# Substitutions in a minibinder for a Streptomyces Knr4/Smi1-like protein

The surface this binder covers is made mostly of loops, with aromatic side chains lying among acidic ones. It belongs to a Knr4/Smi1-like domain-containing protein from Streptomyces, and the sequence shown may be just one domain of that protein.

Target sequence: MDPRLPRLHDKLLKITANPHRSHSFGEDKHQFRLGPPLAQERMQSFETDLGIALPSTFRAFLTELGATGAAPFYGLLPLEQHELFTMDPETATHTPRGFTPLEQRQHHGDLFLHIIEAGCSDLVLLGITGPLRGRILTGNSDGFWGPDLSPAADFIAWYELWLDDMAAGRDNRALELSAPPSHTP

Starting binder, 64 residues: MTLEEFLKRLDEKELMAFKKAIFRSVLRFAKDNGASEAEIKAVSADLYYVFDYFDKVAREGREQ

A model of the two together, with the target as the first chain:
């Protein structure tokens, strides 16, 4: 067991009792509750069916802590709603780019997994293949902004940043904003 | 009919589609009027406050 998982669980249990915590968009849907952990057999079937291997810290979170519920925005997507995406390699670094669902492309770049219910056209993606494996990216599905790479090294670190920002009263809308939007010119 | 009465009539899927349509329209308008990517991202964050309100009103309608 990754020793960070018990720490995340403790922080999550304490967050609703913290009178100084910031609001997390979408929190009313999950109320900071995790659904049951995923059975190892279901995890293996999911990976086999999609032809992928999940990054180890995300897999550990789902099988040891919980597979639905509490996370940024409206929370973790149920496993059956996870969708693979690829980035358009032709729209290089200097223009807005959209993420494309895998079934809409004939060839494959690096793969990303849609893991969070944001409730809008913004996406939170987990790198599955390539140099960004295990990292969290955010962006807009229509290409209006991003992708932006989270500073977190893996899913567990990303989740902990969300909890720590919230506990400190900082703006935590998916860890991409360092200040309230009204203060950004 | 008021906006609150309208929101209370939407089911979860309809509300999600409504929020997405607003989100895309506002972001497209900002881009067309010269906003940078950073400014557009900041606008998206402000829209989350509006969507919290929509969620609250719709939830109250389902509880009635």
């Amino acid at each position: 067991m990754d020793p960070r998982l018990p720490r995340l669980h403790d922080k999550l249990l304490k967050i609703t009792a913290n009178p100084h915590r910031s609001h997390s968009f979408g929190e009313d849907k999950h109320q900071f509750r995790l659904g049951p952990p995923l059975a190892q057999e279901r995890m293996q079937s999911f990976e086999t069916d999609l032809g992928i291997a999940l990054p180890s810290t995300f897999r550990a979170f789902l099988t040891e802590l919980g597979a639905t519920g509490a996370a940024p925005f409206y929370g973790l997507l149920p496993l059956e709603q996870h969708e693979l995406f690829t980035m358009d390699p032709e729209t290089a670094t200097h223009t807005p780019r959209g993420f494309t669902p895998l079934e809409q492309r004939q060839h494959h770049g690096d793969l990303f997994l849609h893991i969070i219910e944001a409730g809008c056209s913004d996406l939170v993606l987990l790198g599955i293949t390539g140099p960004l494996r295990g990292r969290i990216l955010t962006g807009n599905s229509d290409g209006f902004w991003g992708p932006d790479l989270s500073p977190a090294a893996d899913f567990i670190a990303w989740y902990e940043l969300w909890l720590d920002d919230m506990a400190a009263g900082r703006d935590n809308r998916a860890l991409e904003l360092s200040a309230p939007p009204s203060h950004t010119p | 009919m008021t906006l609150e009465e309208f929101l209370k009539r939407l089911d979860e899927k309809e509300l999600m589609a409504f929020k997405k349509a607003i989100f895309r329209s506002v972001l497209r308008f900002a881009k067309d009027n010269g906003a940078s990517e950073a400014e557009i991202k900041a606008v998206s964050a402000d829209l989350y406050y509006v969507f919290d309100y929509f969620d609250k009103v719709a939830r109250e309608g389902r509880e009635q």

The binder's second helix lies across the target's Cys120, Ser121 and Phe144, while its third runs past the target's Trp145, Arg173, Phe25 and Tyr74. All structures and outcomes here are computed predictions, with no experimental measurements behind them. Each mutant is made from the running best, initially the starting binder, and compared with it.

1. Q: How does the binder respond to L27P+E39Q+A45F?

A: It ranks far worse. The binder's Pro27 still touches the target's Phe144, as leucine did, but proline lacks a backbone NH and probably strains helix 2. Binder Phe45 reaches target Trp145, Arg173 and Ser178, yet loses the backbone hydrogen bond that alanine made to Arg173. Binder Arg24 and Tyr48 also lose some packing. Position 39 has no steady target contact in either form, so the proline and the bulky phenylalanine are the likelier causes.

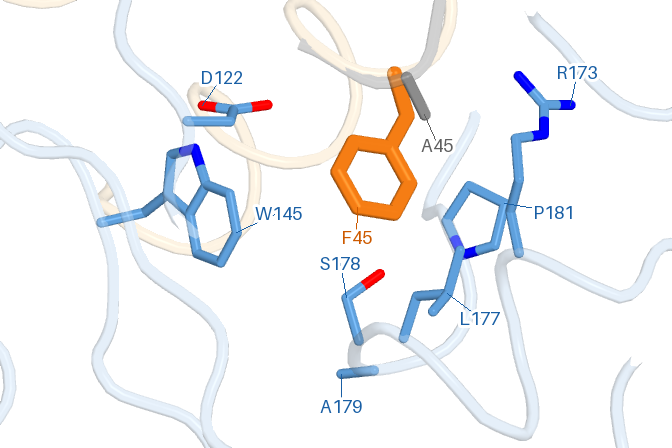
A45F near target Trp145, Arg173 and Ser178, with the old side chain gray, the new one orange and target residues blue. These views use one predicted model apiece and draw its polar contacts as dashes; a bond that most other predictions lack is treated as absent in the text.

2. Q: What is the effect of R28Q+D46G+Y48K?

A: The predicted effect is negative. The binder's Tyr48 rests against target Phe25, Phe73 and Arg173 and hydrogen-bonds to Asp122. Lysine keeps Phe25 and forms a salt bridge with Asp122, but gives up the rest. Binder Gln28 retains the contact with target Phe144, while Gly46 loses a marginal touch on target Arg173 and may loosen helix 3. The loss cannot be assigned to any one substitution.

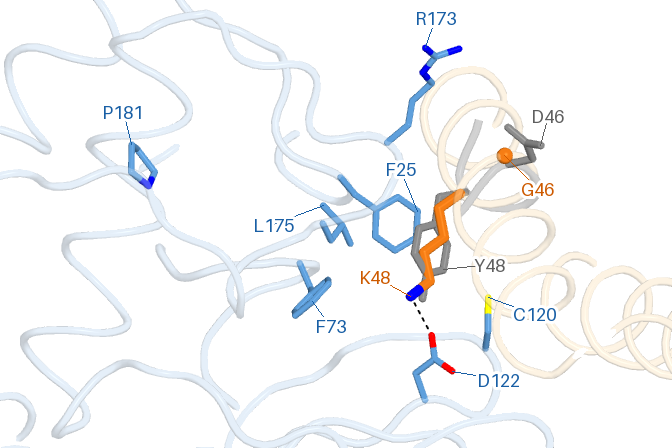
Y48K and D46G with target Phe25, Phe73, Asp122 and Arg173.

3. Q: Where does E12D+K19R+K41L rank?

A: It falls far below the running best, and no reliable binding arrangement is predicted. In the starting binder, Glu12 grazes target Lys29, Lys19 hydrogen-bonds to target Tyr74, and Lys41 lies against target Trp145 and Leu177 while pairing with Asp148. Leucine cannot make that salt bridge, which is a plausible cost, but there are no trustworthy new contacts to check.

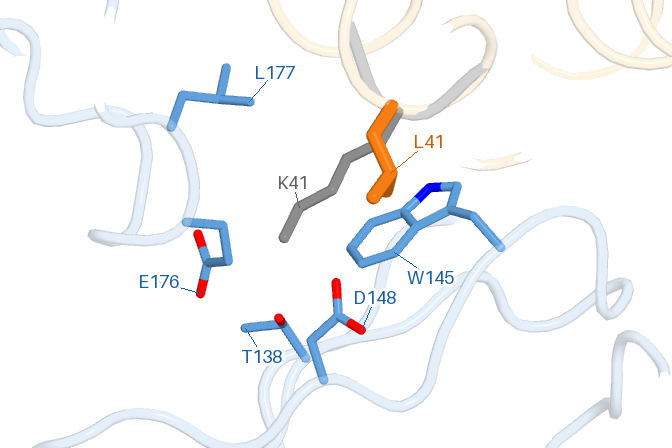
K41L overlaid on the earlier design's pose, near target Trp145, Asp148 and Leu177.

4. Q: What follows from L27F+D55N?

A: The modelled interaction gets far weaker, and the binder has no dependable placement. Binder Leu27 normally meets target Phe144, and binder Asp55 hydrogen-bonds to target Tyr74. A ring at 27 may crowd its neighbors, while an amide at 55 is generally a weaker acceptor than a carboxylate. Either could be responsible.

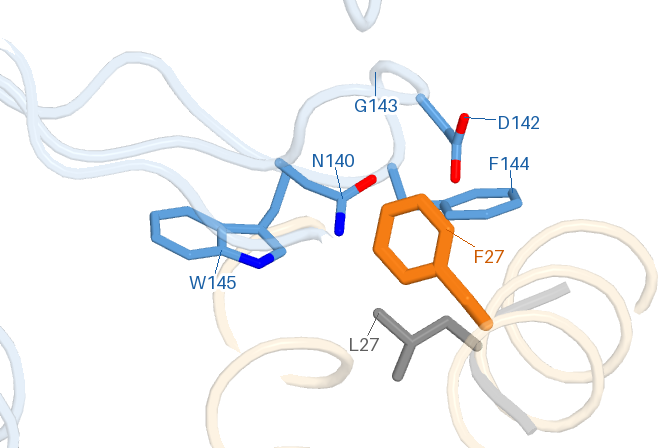
L27F overlaid on the earlier design's pose, beside target Asn140, Phe144 and Trp145.

5. Q: How does K19Q+F23Y, both in helix 2, compare?

A: This mutant ranks better and becomes the running best. The binder's Phe23 sits against target Cys120, Ser121 and Asp122. Tyrosine keeps the packing on Cys120 and Asp122 and adds hydrogen bonds to Asp122 and Trp145, so its hydroxyl appears to satisfy polar groups that phenylalanine cannot. Binder Tyr48 also gains hydrogen bonds to the backbone of target Ala118 and Gly119. Binder Gln19 gives up lysine's hydrogen bond to target Tyr74, making Tyr23 the likelier source of the gain, though it is not tested alone.

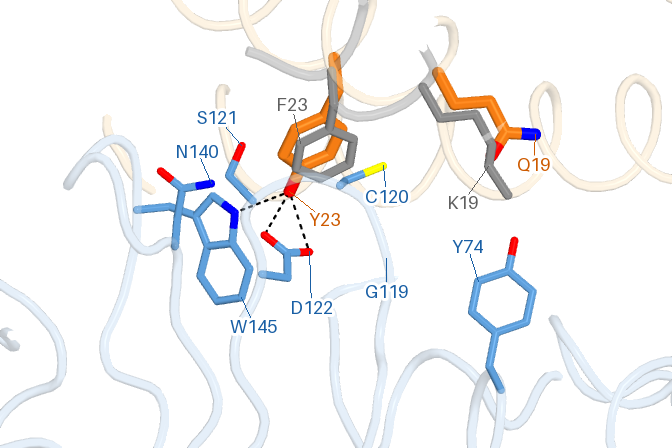
F23Y and K19Q with target Tyr74, Cys120, Asp122 and Trp145.

6. Q: With those substitutions carried forward, what does K20Y+L27M+D55S do?

A: It ranks far worse, with no settled pose. A bulky ring replaces binder Lys20, which lies against target Cys120, and flexible methionine replaces the leucine beside target Phe144. Serine at binder position 55 may be too short to hold aspartate's hydrogen bond to target Tyr74. As in mutant 4, positions 27 and 55 change together, so their effects remain entangled.

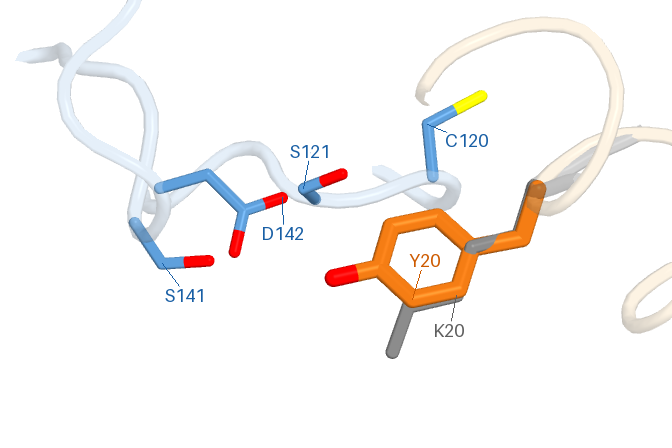
K20Y overlaid on the earlier design's pose, near target Cys120, Ser121 and Asp142.

7. Q: What is predicted for R28I+K31L+R59H?

A: The modelled interaction gets weaker. Binder Ile28 still meets target Phe144, but Leu31 loses the contact that lysine made with that ring. A long charged side chain can offer useful nonpolar surface along its stem, so a more hydrophobic replacement need not pack better. Binder His59 stays against target Asp28 without arginine's salt bridge. Both losses may contribute.

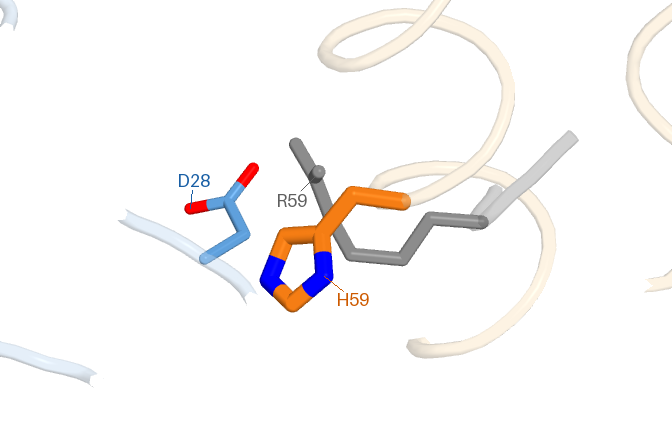
R59H beside target Asp28.

8. Q: How does D55L+R59K, late in helix 3, fare?

A: The predicted effect is strongly negative, and the complex cannot be modelled with confidence. Leucine at binder position 55 cannot hydrogen-bond through its side chain to target Tyr74. Binder Lys59 keeps a positive charge for target Asp28, though with a different reach from arginine. Position 55 is the stronger suspect, since mutants carrying asparagine or serine there also lose a reliable pose.

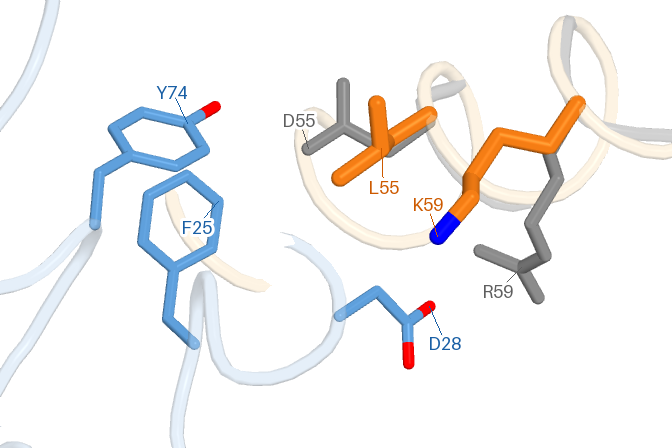
D55L and R59K overlaid on the earlier design's pose, with target Phe25, Asp28 and Tyr74.

9. Q: What happens with R28P+R59T?

A: The mutant ranks far worse. Binder Pro28 keeps the contact with target Phe144, but again places proline within helix 2, where it probably disrupts backbone hydrogen bonding. Binder Thr59, short and neutral, loses both the packing and the salt bridge with target Asp28.

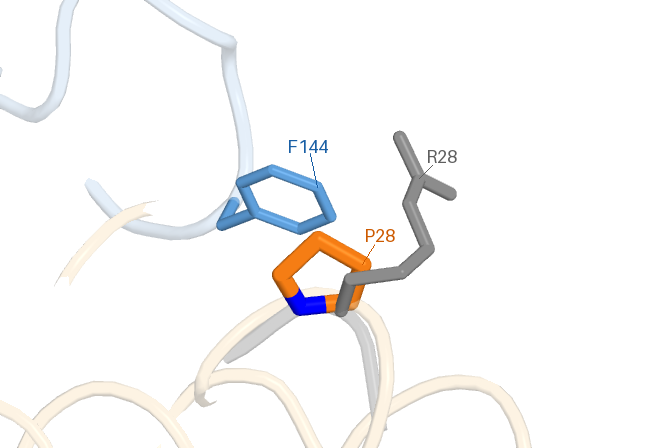
R28P next to target Phe144.

10. Q: What is the outcome of K20R+L27T+Y48L?

A: The modelled interaction gets much weaker, leaving no convincing pose. In the running best, binder Tyr48 lies among target Phe25, Phe73 and Cys120 and hydrogen-bonds to Asp122 and nearby backbone. Leucine offers those polar groups nothing. Binder Thr27 presents less nonpolar surface to target Phe144, and Arg20 puts a larger charged group near target Cys120. Any of these could matter.

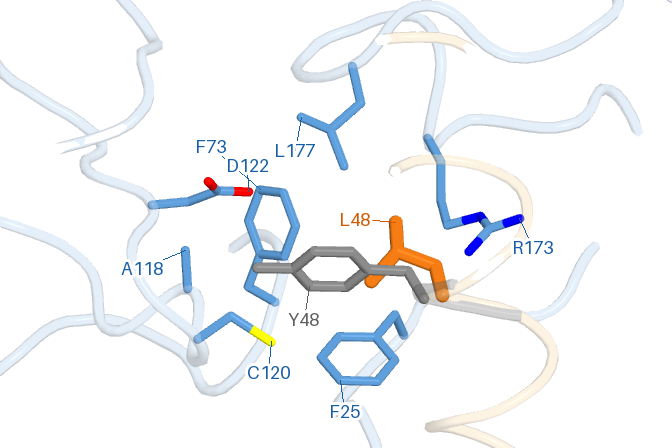
Y48L overlaid on the earlier design's pose, among target Phe25, Phe73, Cys120 and Asp122.

11. Q: How does the ranking respond to Y23R+K41L?

A: It gets far worse. Binder Arg23 forms a salt bridge with target Asp122, but loses tyrosine's packing on that residue and its hydrogen bond to Trp145. Binder Leu41 keeps touching target Trp145 while losing the salt bridge with Asp148. Binder Tyr48 also slips from target Gly119 and Cys120. The new charge pair evidently fails to repay these losses.

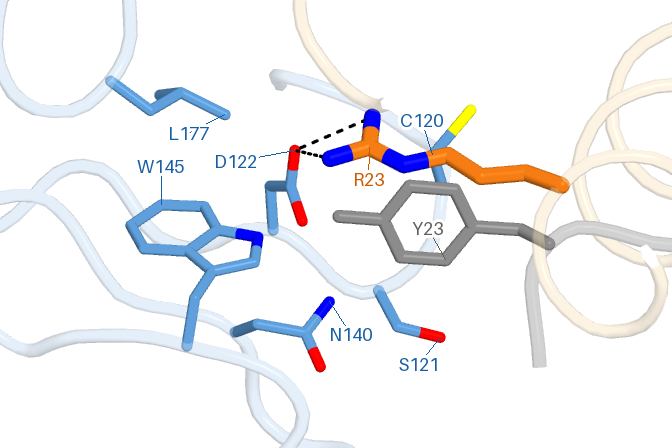
Y23R with target Cys120, Asp122 and Trp145.

12. Q: What does K41Y+A45G do in helix 3?

A: Its predicted effect is strongly negative, and the binder's position becomes uncertain. Tyrosine at binder position 41 cannot supply a positive charge for target Asp148, a shortcoming shared with the earlier leucine. Binder Ala45 only grazes target Arg173 here, so glycine may cost more in helix stability than in contact.

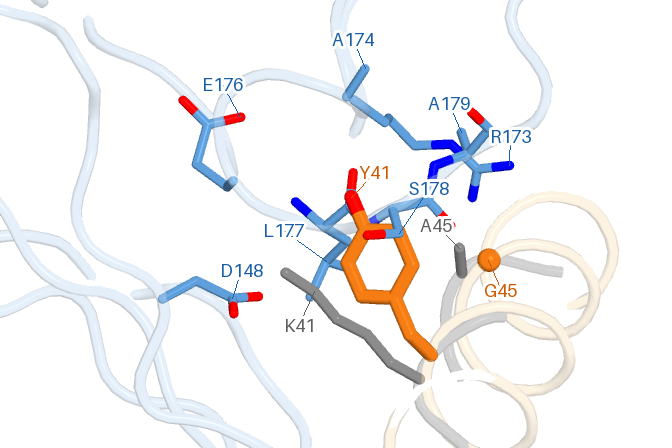
K41Y and A45G overlaid on the earlier design's pose, near target Asp148, Arg173 and Leu177.

13. Q: Where does E12Q+Q19M+I40W land?

A: It ranks far worse, and the binder shifts on the target. Binder Gln12 loses the salt bridge that glutamate makes with target Lys29, and Met19 makes only glancing contacts. Binder Trp40, despite its size, merely brushes target Phe144, against which isoleucine packed. Binder Arg28 loses that ring too, suggesting that tryptophan's bulk displaces the helices.

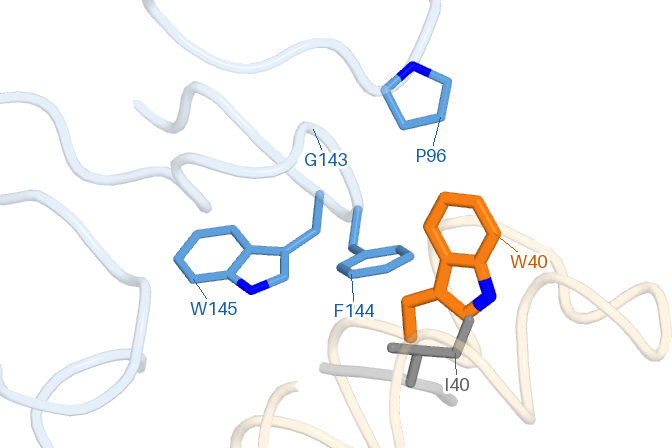
I40W near target Gly143, Phe144 and Trp145.

14. Q: What comes of E12D+Y48K+D52S?

A: The modelled interaction gets stronger, making this the running best. Binder Lys48 trades tyrosine's hydrogen bonds for salt bridges with target Asp122 and Glu176, while its stem lies against Phe25 and Cys120. Binder Ser52 leaves target Phe25 but keeps the hydrogen bond to His23. The gain comes even though binder Asp12 loses target Lys29 and binder Glu37 moves close to the like-charged target Asp148. Y48K also appears in mutant 2, which ranks worse, but there it has different companions and no bridge to Glu176. Its value may depend on that context.

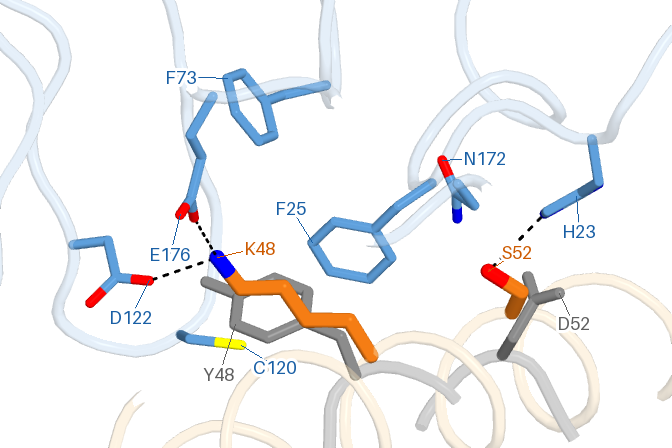
Y48K and D52S with target His23, Phe25, Asp122 and Glu176.

15. Q: Built on that design, how does K20R+L27F+S52N perform?

A: It ranks far worse. Binder Arg20 adds a hydrogen bond to the backbone of target Cys120, and Phe27 spreads from target Phe144 onto Asn140 and Trp145. Binder Asn52 exchanges target His23 for Phe25 and the backbone of Gly26. Meanwhile, binder Tyr23 loses its hydrogen bond to target Trp145, perhaps because the new ring crowds it. Added contacts do not guarantee a better prediction.

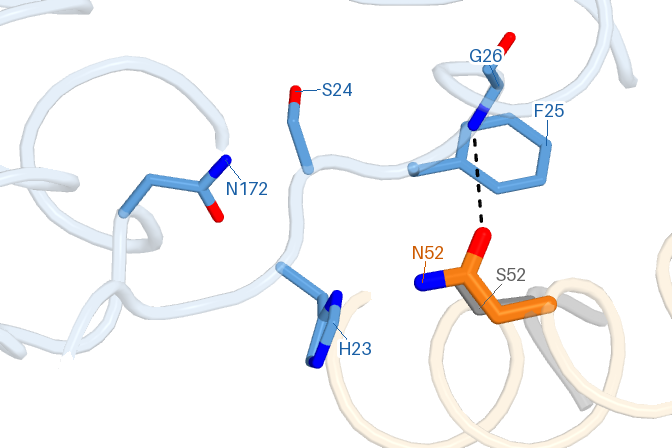
S52N near target His23, Phe25 and Gly26.

The best design overall is mutant 14, carrying E12D+K19Q+F23Y+Y48K+D52S. It ranks far better than the start, and its interface is predicted with confidence.

Final binder sequence: MTLEEFLKRLDDKELMAFQKAIYRSVLRFAKDNGASEAEIKAVSADLKYVFSYFDKVAREGREQ

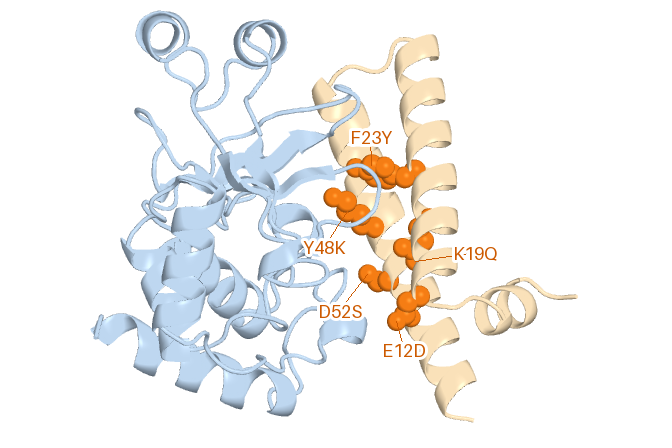
The final complex, with the target pale blue, the binder pale orange and side chains that differ from the start as orange spheres.

What does this target want from a binder? The predictions favor side chains that pack against its loops while satisfying nearby polar groups. At the center, they favor binder Tyr23, hydrogen-bonded to target Asp122 and Trp145. They also favor Lys48, pairing with target Asp122 and Glu176, when it is accompanied by a small polar Ser52 against target His23.

Around that center, they favor keeping binder Lys41 for target Asp148, Asp55 for target Tyr74 and Arg59 for target Asp28. Target Phe144 appears best served by the aliphatic side chains of binder Leu27 and Ile40 and the long stems of Arg28 and Lys31. Binder Lys20, against target Cys120, also seems worth retaining.

The predictions disfavor proline or glycine within the binding helices, larger rings at binder positions 20, 27, 40 and 45, and neutral replacements at 41, 55 and 59. Because every mutant combines substitutions, these preferences are inferred from patterns rather than established for single residues.